# Heavy-chain mutations in an antibody Fv against a DUF3892 protein

The target is a DUF3892 domain-containing protein from Algoriphagus.

Target sequence: MERFRIFFVKKTTKGPSEGDITHVGGINELGEKWSISIDEAIEGINAGIWEFYLLENFEEIPVNICTLNASETFLTAKGQGYLHNLLEDLPECDLAFQL

Starting Fv, numbered sequentially along each chain: VH: EVQLVESGGGLVQPGGSLRLSCAASGFFFAIYDINWVRQAPGKGLEWVGQIRSKMEGSTTHYAESVKGRFTISRDDSKNSLYLQMNSLKTEDTAVYYCARDLTKSLKENYWGQGTTVTVSS VL: DIVMTQTPLSLSVTPGQPASISCKSSQSLVDSDGKNKLNWVLQKPGQSPQRLIYEASNRSSGVPDRFSGSGSGTDFTLKISRVEAEDVGVYYCMQTLGLVTFGQGTKLEIK

The predicted pose of the binder on its target:
Amino acid sequence: MERFRIFFVKKTTKGPSEGDITHVGGINELGEKWSISIDEAIEGINAGIWEFYLLENFEEIPVNICTLNASETFLTAKGQGYLHNLLEDLPECDLAFQL
Amino acid sequence: EVQLVESGGGLVQPGGSLRLSCAASGFFFAIYDINWVRQAPGKGLEWVGQIRSKMEGSTTHYAESVKGRFTISRDDSKNSLYLQMNSLKTEDTAVYYCARDLTKSLKENYWGQGTTVTVSS
Amino acid sequence: DIVMTQTPLSLSVTPGQPASISCKSSQSLVDSDGKNKLNWVLQKPGQSPQRLIYEASNRSSGVPDRFSGSGSGTDFTLKISRVEAEDVGVYYCMQTLGLVTFGQGTKLEIK
Repeated sequence: MERFRIFFVKKTTKGPSEGDITHVGGINELGEKWSISIDEAIEGINAGIWEFYLLENFEEIPVNICTLNASETFLTAKGQGYLHNLLEDLPECDLAFQL
Repeated sequence: EVQLVESGGGLVQPGGSLRLSCAASGFFFAIYDINWVRQAPGKGLEWVGQIRSKMEGSTTHYAESVKGRFTISRDDSKNSLYLQMNSLKTEDTAVYYCARDLTKSLKENYWGQGTTVTVSS
Repeated sequence: DIVMTQTPLSLSVTPGQPASISCKSSQSLVDSDGKNKLNWVLQKPGQSPQRLIYEASNRSSGVPDRFSGSGSGTDFTLKISRVEAEDVGVYYCMQTLGLVTFGQGTKLEIK
């Protein structure tokens, strides 16, 4: 099982879903950016291909699948002592890697 | 339903070139490593190579027997895998399969039906 | 490359009887995660290959429990507790520790 660090997210920029995380992304060993949709990430986690984490204060925080109901599934990263989803604190792809 | 469909096989002369395709459906293609495996008539299975997911930079690995002659590529926007075969030899005559999850997947394993390449004068 | 050697290369079995196939690798197949990167693949007549076993002993989805894999390191065994007519085909061991390589295959026939 491969472990991938998430460095950035993409969020919906307009409309009633503004701010919703749509993609997670990182940097591969070649220094290239990658991004995948939440649904792609969930499929890979469920298939056993990978697991994800982010760093907060030099600690690895695991990224987990959270199911609110039969039709609402998303990714969360809950750190000890934190009240919110730490994925939301990651920079957006365009801002973090603006070239 | 998960499907992998190979195409592009045919008859080609030694020294010629041929491009095979593998069309994928029923899963998120971009997140998987995909492999080419071949089988010469009456012979066993031989791994040809793989291309890794975009998460791993779509890096490629090849069997020594094809290295330098074959190139694997993918187009994630078209859910397609390709095998470019150059400088073909008679020993490249085989049925060519694409296969998902040979090296990583622990739960499910999917193979295409194969496409036949014949290298003959 | 890692060389995979299967024995026997051919096996003829009476229906309902057990069968056993051996696979030996030229080097240990234990990866840094402690798992044996050894798979068993079946190709039935006229069909594409299908994986039966991964990580030496785990059955793939839909594989009957009469198939079992065992072994570690360099020595591996596939067992079929009761051979059925549908089990005919060629069985390959396949390692995925390095560049993928297959054994020569074991042809299973019903007598």

All structures and binding outcomes here are computed predictions, not measurements.

## Heavy Ile31 to Val

Q: Heavy Ile31, in CDR-H1, rests against target Glu40, Glu43 and Trp50. Is mutating it to Val predicted to help, hurt or be neutral?

A: It hurts, so the start remains the working design. The model cannot place this variant reliably, but losing a methyl group may loosen the packing.

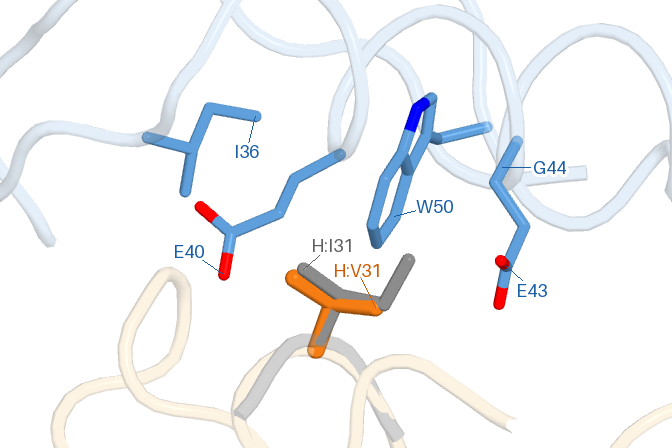
Heavy Ile31 (gray, old) to Val (orange, new), with target Glu40, Glu43 and Trp50 in blue. Here and below, any dashes link polar atoms that lie close in one sampled model; the text goes by what most predictions agree on, which may be fewer bonds.

## Heavy Ile31 to Gln

Q: How does the predicted favourability of binding change when the same Ile31 becomes Gln?

A: It drops sharply, and Ile stays. No dependable pose emerges. A longer, polar side chain probably fits poorly beside the ring of target Trp50.

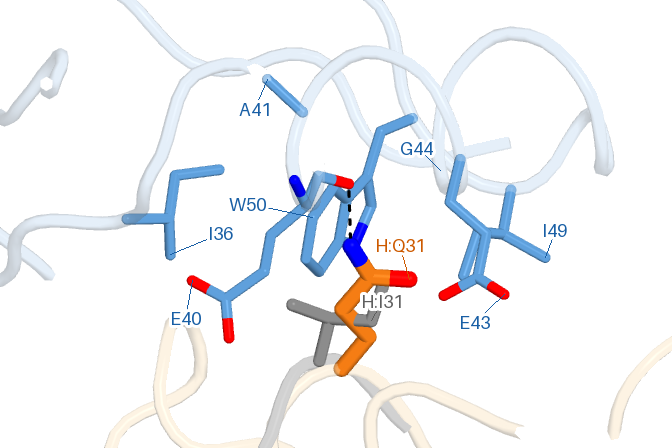
Heavy Ile31 to Gln, with target Glu40, Glu43, Ile49 and Trp50.

## Heavy Lys54 to Asn and Glu56 to Phe

Q: In CDR-H2, heavy Lys54 forms a salt bridge with target Glu40, hydrogen-bonds to the Ser35 backbone and touches Ile36. Heavy Glu56 lies against target Phe4, near the like-charged Glu2. Do Asn54 and Phe56 together help or hurt predicted binding?

A: They hurt, and neither is kept. The pose is uncertain. Losing the lysine's bonds may outweigh any relief from charge repulsion, though the two effects cannot be separated.

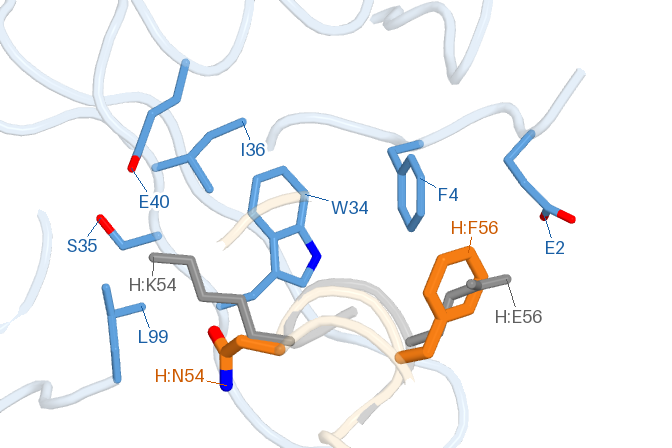
Heavy Lys54 to Asn and Glu56 to Phe, with target Glu2, Phe4, Ser35 and Glu40.

## Heavy Tyr32 to Lys

Q: Heavy Tyr32, in CDR-H1, hydrogen-bonds to target Glu43 and leans on Ile49. Is a design with Lys here predicted to bind worse than the working design?

A: Yes, far worse, so Tyr stays. The complex cannot be modelled with confidence. Lysine could in principle pair with glutamate, but probably cannot replace the ring's packing.

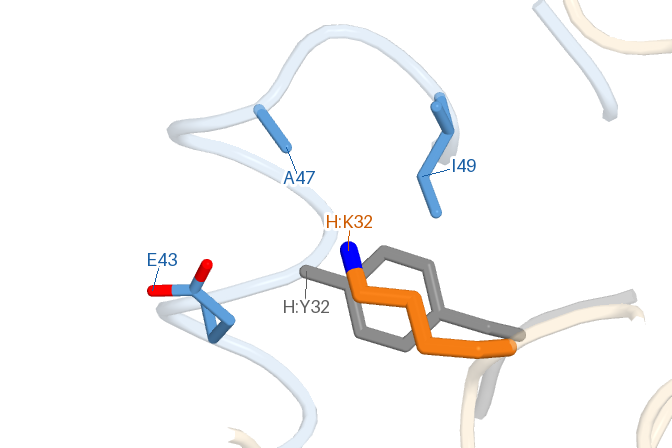
Heavy Tyr32 to Lys, with target Glu43, Ala47 and Ile49.

## Heavy Ile31 to Val and Ser53 to Thr

Q: Heavy Ile31 meets target Glu40, Glu43 and Trp50, while heavy Ser53, in CDR-H2, makes no consistent contact. Do Val31 and Thr53 together strengthen predicted binding?

A: Yes, and this becomes the working design. Val31 keeps those contacts and adds target Ile49. Heavy Lys54 loses its bond to target Ser35, but gains a backbone hydrogen bond to target Asn28 and packing against Trp34.

Since Val31 alone hurts, Thr53 makes the difference in this pairing. It has no consistent target contact here, so its branched side chain may act by adjusting the loop's shape.

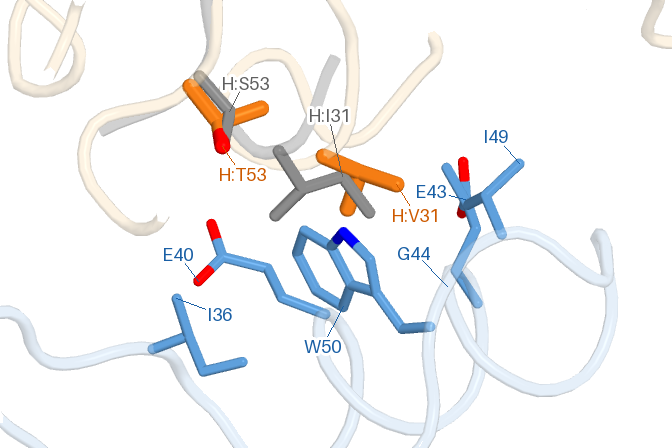
Heavy Ile31 to Val and Ser53 to Thr, with target Glu40, Glu43, Ile49 and Trp50.

## Heavy Val31 to Ala and Leu106 to Arg

Q: Heavy Val31 contacts target Glu40, Glu43, Ile49 and Trp50, and heavy Leu106, in CDR-H3, also meets target Ile49. Is predicted binding diminished with Ala31 and Arg106?

A: Yes, greatly, and both are dropped. With no reliable pose, the cause is an inference: shrinking one side chain and charging the other may strip nonpolar cover from target Ile49.

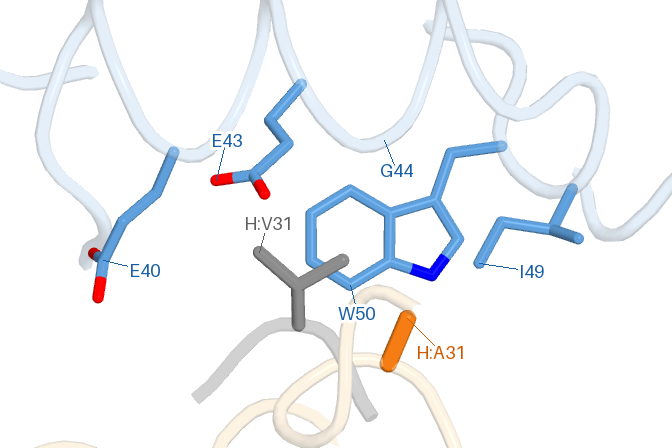
Heavy Val31 to Ala, with target Glu40, Glu43, Ile49 and Trp50.

## Heavy Lys104 to Leu

Q: In the working design, heavy Lys104 of CDR-H3 lies against target Ile49. Is Leu here expected to be helpful, harmful or neutral?

A: Helpful, and it joins the working design. Leu104 touches the same residue, and heavy Lys54 regains its bond to the target Ser35 backbone. Leucine may pack better than lysine, but the contacts do not show that charge is the issue.

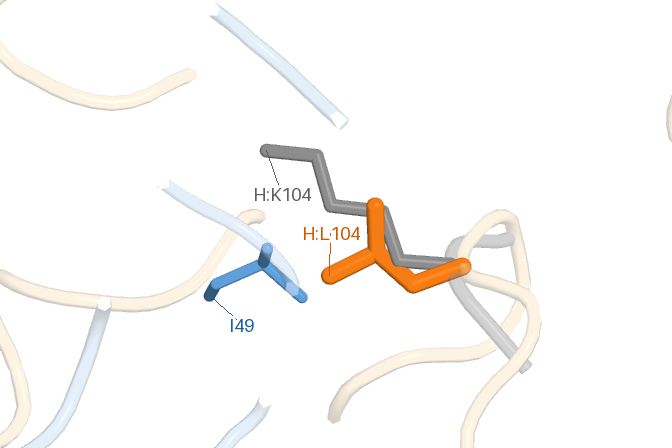
Heavy Lys104 to Leu, with target Ile49.

## Heavy Lys54 to Gln

Q: Heavy Lys54 now hydrogen-bonds with target Asn28 and Ser35 and lies along Trp34. What does Gln here do to the computed favourability of binding?

A: It lowers it, so Lys stays. Gln54 retains only the contact with target Trp34, which suggests that the lost hydrogen bonds matter.

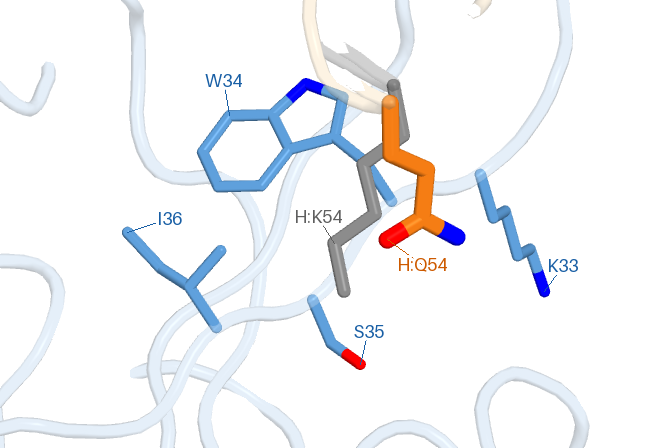
Heavy Lys54 to Gln, with target Trp34, Ser35 and Ile36.

## Heavy Phe28 to Val and Gly57 to His

Q: Heavy Phe28, in CDR-H1, covers Asp39, Glu40 and Glu43 on a target helix. Heavy Gly57, in CDR-H2, only grazes target Asn28, Leu30 and Glu32. Do Val28 and His57 help or hurt modelled binding?

A: They hurt badly, and neither is kept. No trustworthy pose results. Lost aromatic coverage of the helix, crowding at heavy position 57, or both could be responsible.

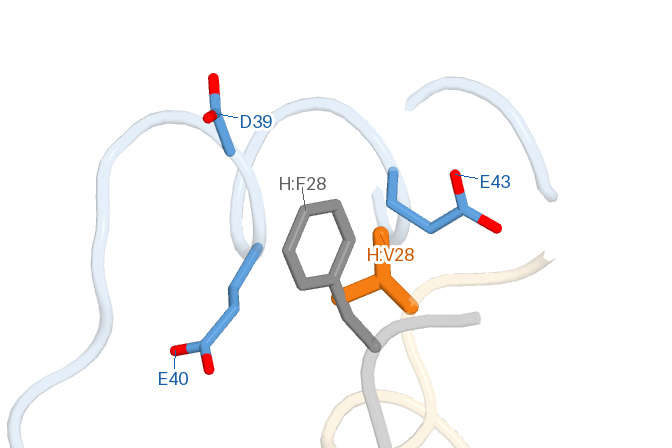
Heavy Phe28 to Val, with target Asp39, Glu40 and Glu43.

## Heavy Met55 to Ser and Gly57 to Phe

Q: Heavy Met55 nestles among target Phe4, Trp34, Ile36, Trp50 and Phe52, while heavy Gly57 skims the surface nearby. Is a design with Ser55 and Phe57 expected to bind worse?

A: Yes, much worse, and the working design stands. The pose is unresolved. Small, polar serine probably leaves this hydrophobic patch unfilled, and Phe57 may add crowding.

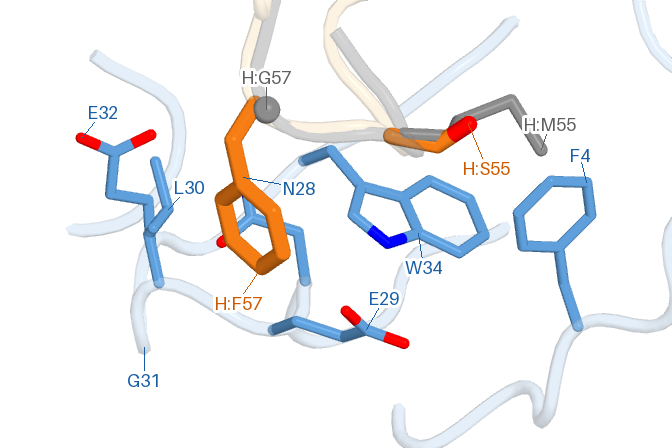
Heavy Met55 to Ser and Gly57 to Phe, overlaid on the earlier design's pose, with target Phe4, Asn28, Leu30 and Trp34.

## Heavy Lys54 to Asp and Leu106 to Phe

Q: Heavy Lys54 engages target Asn28, Trp34 and Ser35, and heavy Leu106 sits against target Ala47 and Ile49. Do Asp54 and Phe106 strengthen predicted binding?

A: No, it becomes far weaker, and both are discarded. The model gives no firm placement. Aspartate may be repelled by the acidic target surface, and phenylalanine may be too bulky, but neither is tested alone.

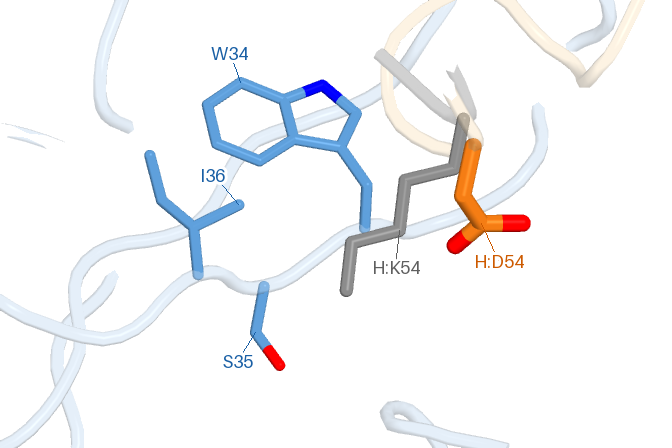
Heavy Lys54 to Asp, overlaid on the earlier design's pose, with target Trp34, Ser35 and Ile36.

## Heavy Met55 to Leu and Leu104 to Arg

Q: Heavy Met55 occupies the largely aromatic patch on the target's strands, and heavy Leu104 touches target Ile49. Do Leu55 and Arg104 diminish predicted binding?

A: No, they enhance it, and both enter the working design. Leu55 still meets target Phe4, Trp34, Ile36, Trp50 and Phe52, and heavy Arg104 still meets target Ile49. These unchanged contacts do not explain the gain, and neither mutation can take sole credit. Leucine may lose less flexibility on binding than methionine, while arginine's long chain can still provide packing.

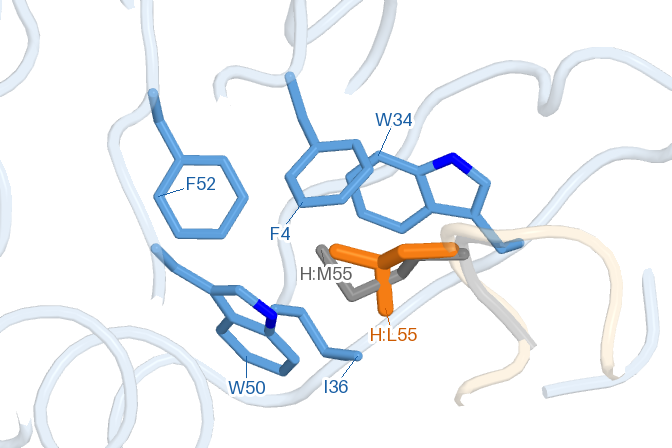
Heavy Met55 to Leu, with target Phe4, Trp34, Ile36, Trp50 and Phe52.

## Heavy Lys54 to Phe

Q: Heavy Lys54 still contacts target Asn28, Trp34 and Ser35. Is Phe here predicted to help, hurt or make no difference?

A: It hurts, so Lys remains. Phe54 keeps the backbone bond to target Asn28 and the Trp34 contact, and adds packing against Glu32. Its ring cannot donate the hydrogen bond to target Ser35, and the extra packing apparently does not compensate.

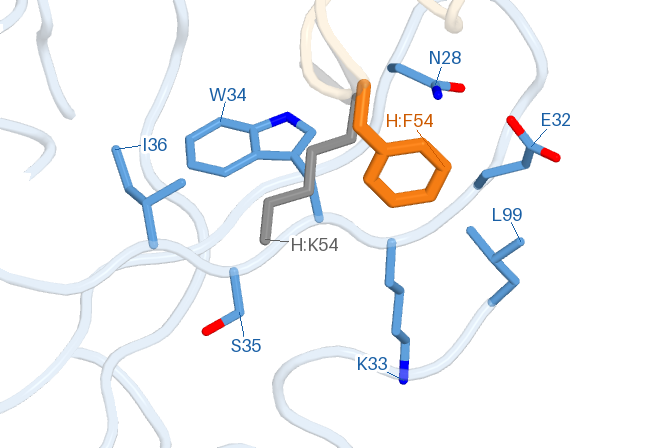
Heavy Lys54 to Phe, with target Asn28, Glu32, Trp34 and Ser35.

## Heavy Gly57 to Asn and Arg104 to Gly

Q: Heavy Gly57 brushes target Asn28, Leu30 and Glu32, and heavy Arg104 rests on target Ile49. How do Asn57 and Gly104 affect the predicted favourability of binding?

A: It falls steeply, and neither is carried forward. Asn57 hydrogen-bonds to and presses against target Asn28, but heavy Lys54 loses its contacts with target Asn28 and Trp34. Heavy Gly104 makes no lasting contact. A displaced CDR-H2 and lost CDR-H3 packing may both contribute.

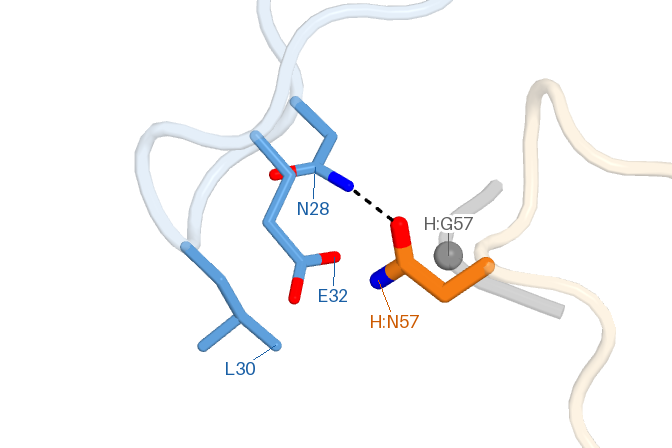
Heavy Gly57 to Asn, with target Asn28, Leu30 and Glu32.

## Heavy Gly57 to Arg and Arg104 to Glu

Q: Starting from those same contacts, do heavy Arg57 and Glu104 help or hurt computed binding?

A: They hurt severely, leaving the working design unchanged. Arg57 forms a salt bridge with target Glu29 and lies against Asn28 and Leu30, yet heavy Lys54 again loses target Asn28 and Trp34. Heavy Glu104 scarcely reaches target Met1 and Ile49. The new salt bridge seems unable to offset these losses, though either mutation could drive the decline.

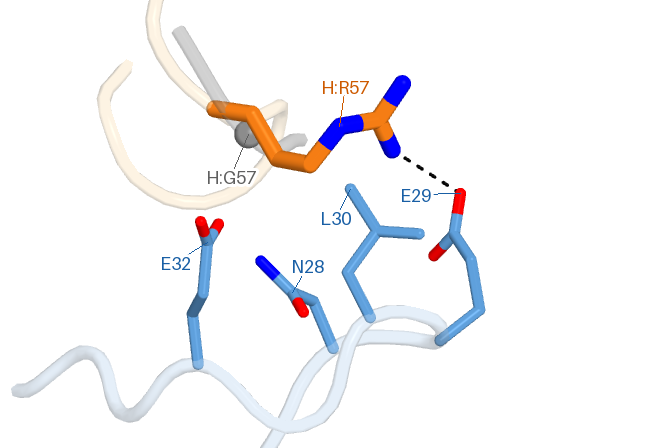
Heavy Gly57 to Arg, with target Asn28, Glu29, Leu30 and Glu32.

## Heavy Ile31 to Val, Ser53 to Thr, Met55 to Leu and Lys104 to Arg

The best design overall carries these mutations. It is predicted to bind far better than the start, and its interface is modelled with confidence.

Final sequence: VH: EVQLVESGGGLVQPGGSLRLSCAASGFFFAVYDINWVRQAPGKGLEWVGQIRTKLEGSTTHYAESVKGRFTISRDDSKNSLYLQMNSLKTEDTAVYYCARDLTRSLKENYWGQGTTVTVSS VL: DIVMTQTPLSLSVTPGQPASISCKSSQSLVDSDGKNKLNWVLQKPGQSPQRLIYEASNRSSGVPDRFSGSGSGTDFTLKISRVEAEDVGVYYCMQTLGLVTFGQGTKLEIK

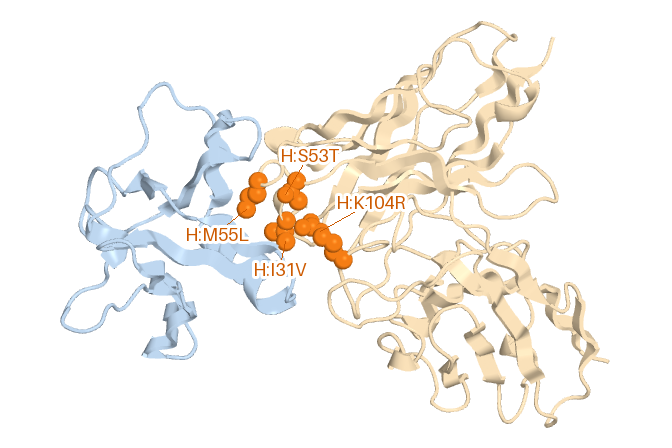
The final complex, with the target pale blue, the binder pale orange and side chains that differ from the start as orange spheres.

The predictions favour an interface carried by the heavy chain. Against the target helix and neighbouring Ile49 and Trp50, they favour aromatic heavy Phe28 and Tyr32, the latter bonding to target Glu43. Heavy position 31 suits a branched nonpolar residue, with Val favoured only alongside Thr53, which touches target Trp50 in the final model.

On the target's strands, they favour a hydrophobic residue such as Leu at heavy 55, and Lys at heavy 54 for both packing and hydrogen bonding. Heavy 104 can be Leu or, alongside Leu55, Arg, as both reach target Ile49.

The predictions argue against Gln at heavy 31, Lys at 32 and replacing Lys54. Shrinking heavy 28, 55 or 104, or replacing Gly57 or Leu106, also looks risky, although that evidence comes only from paired mutations.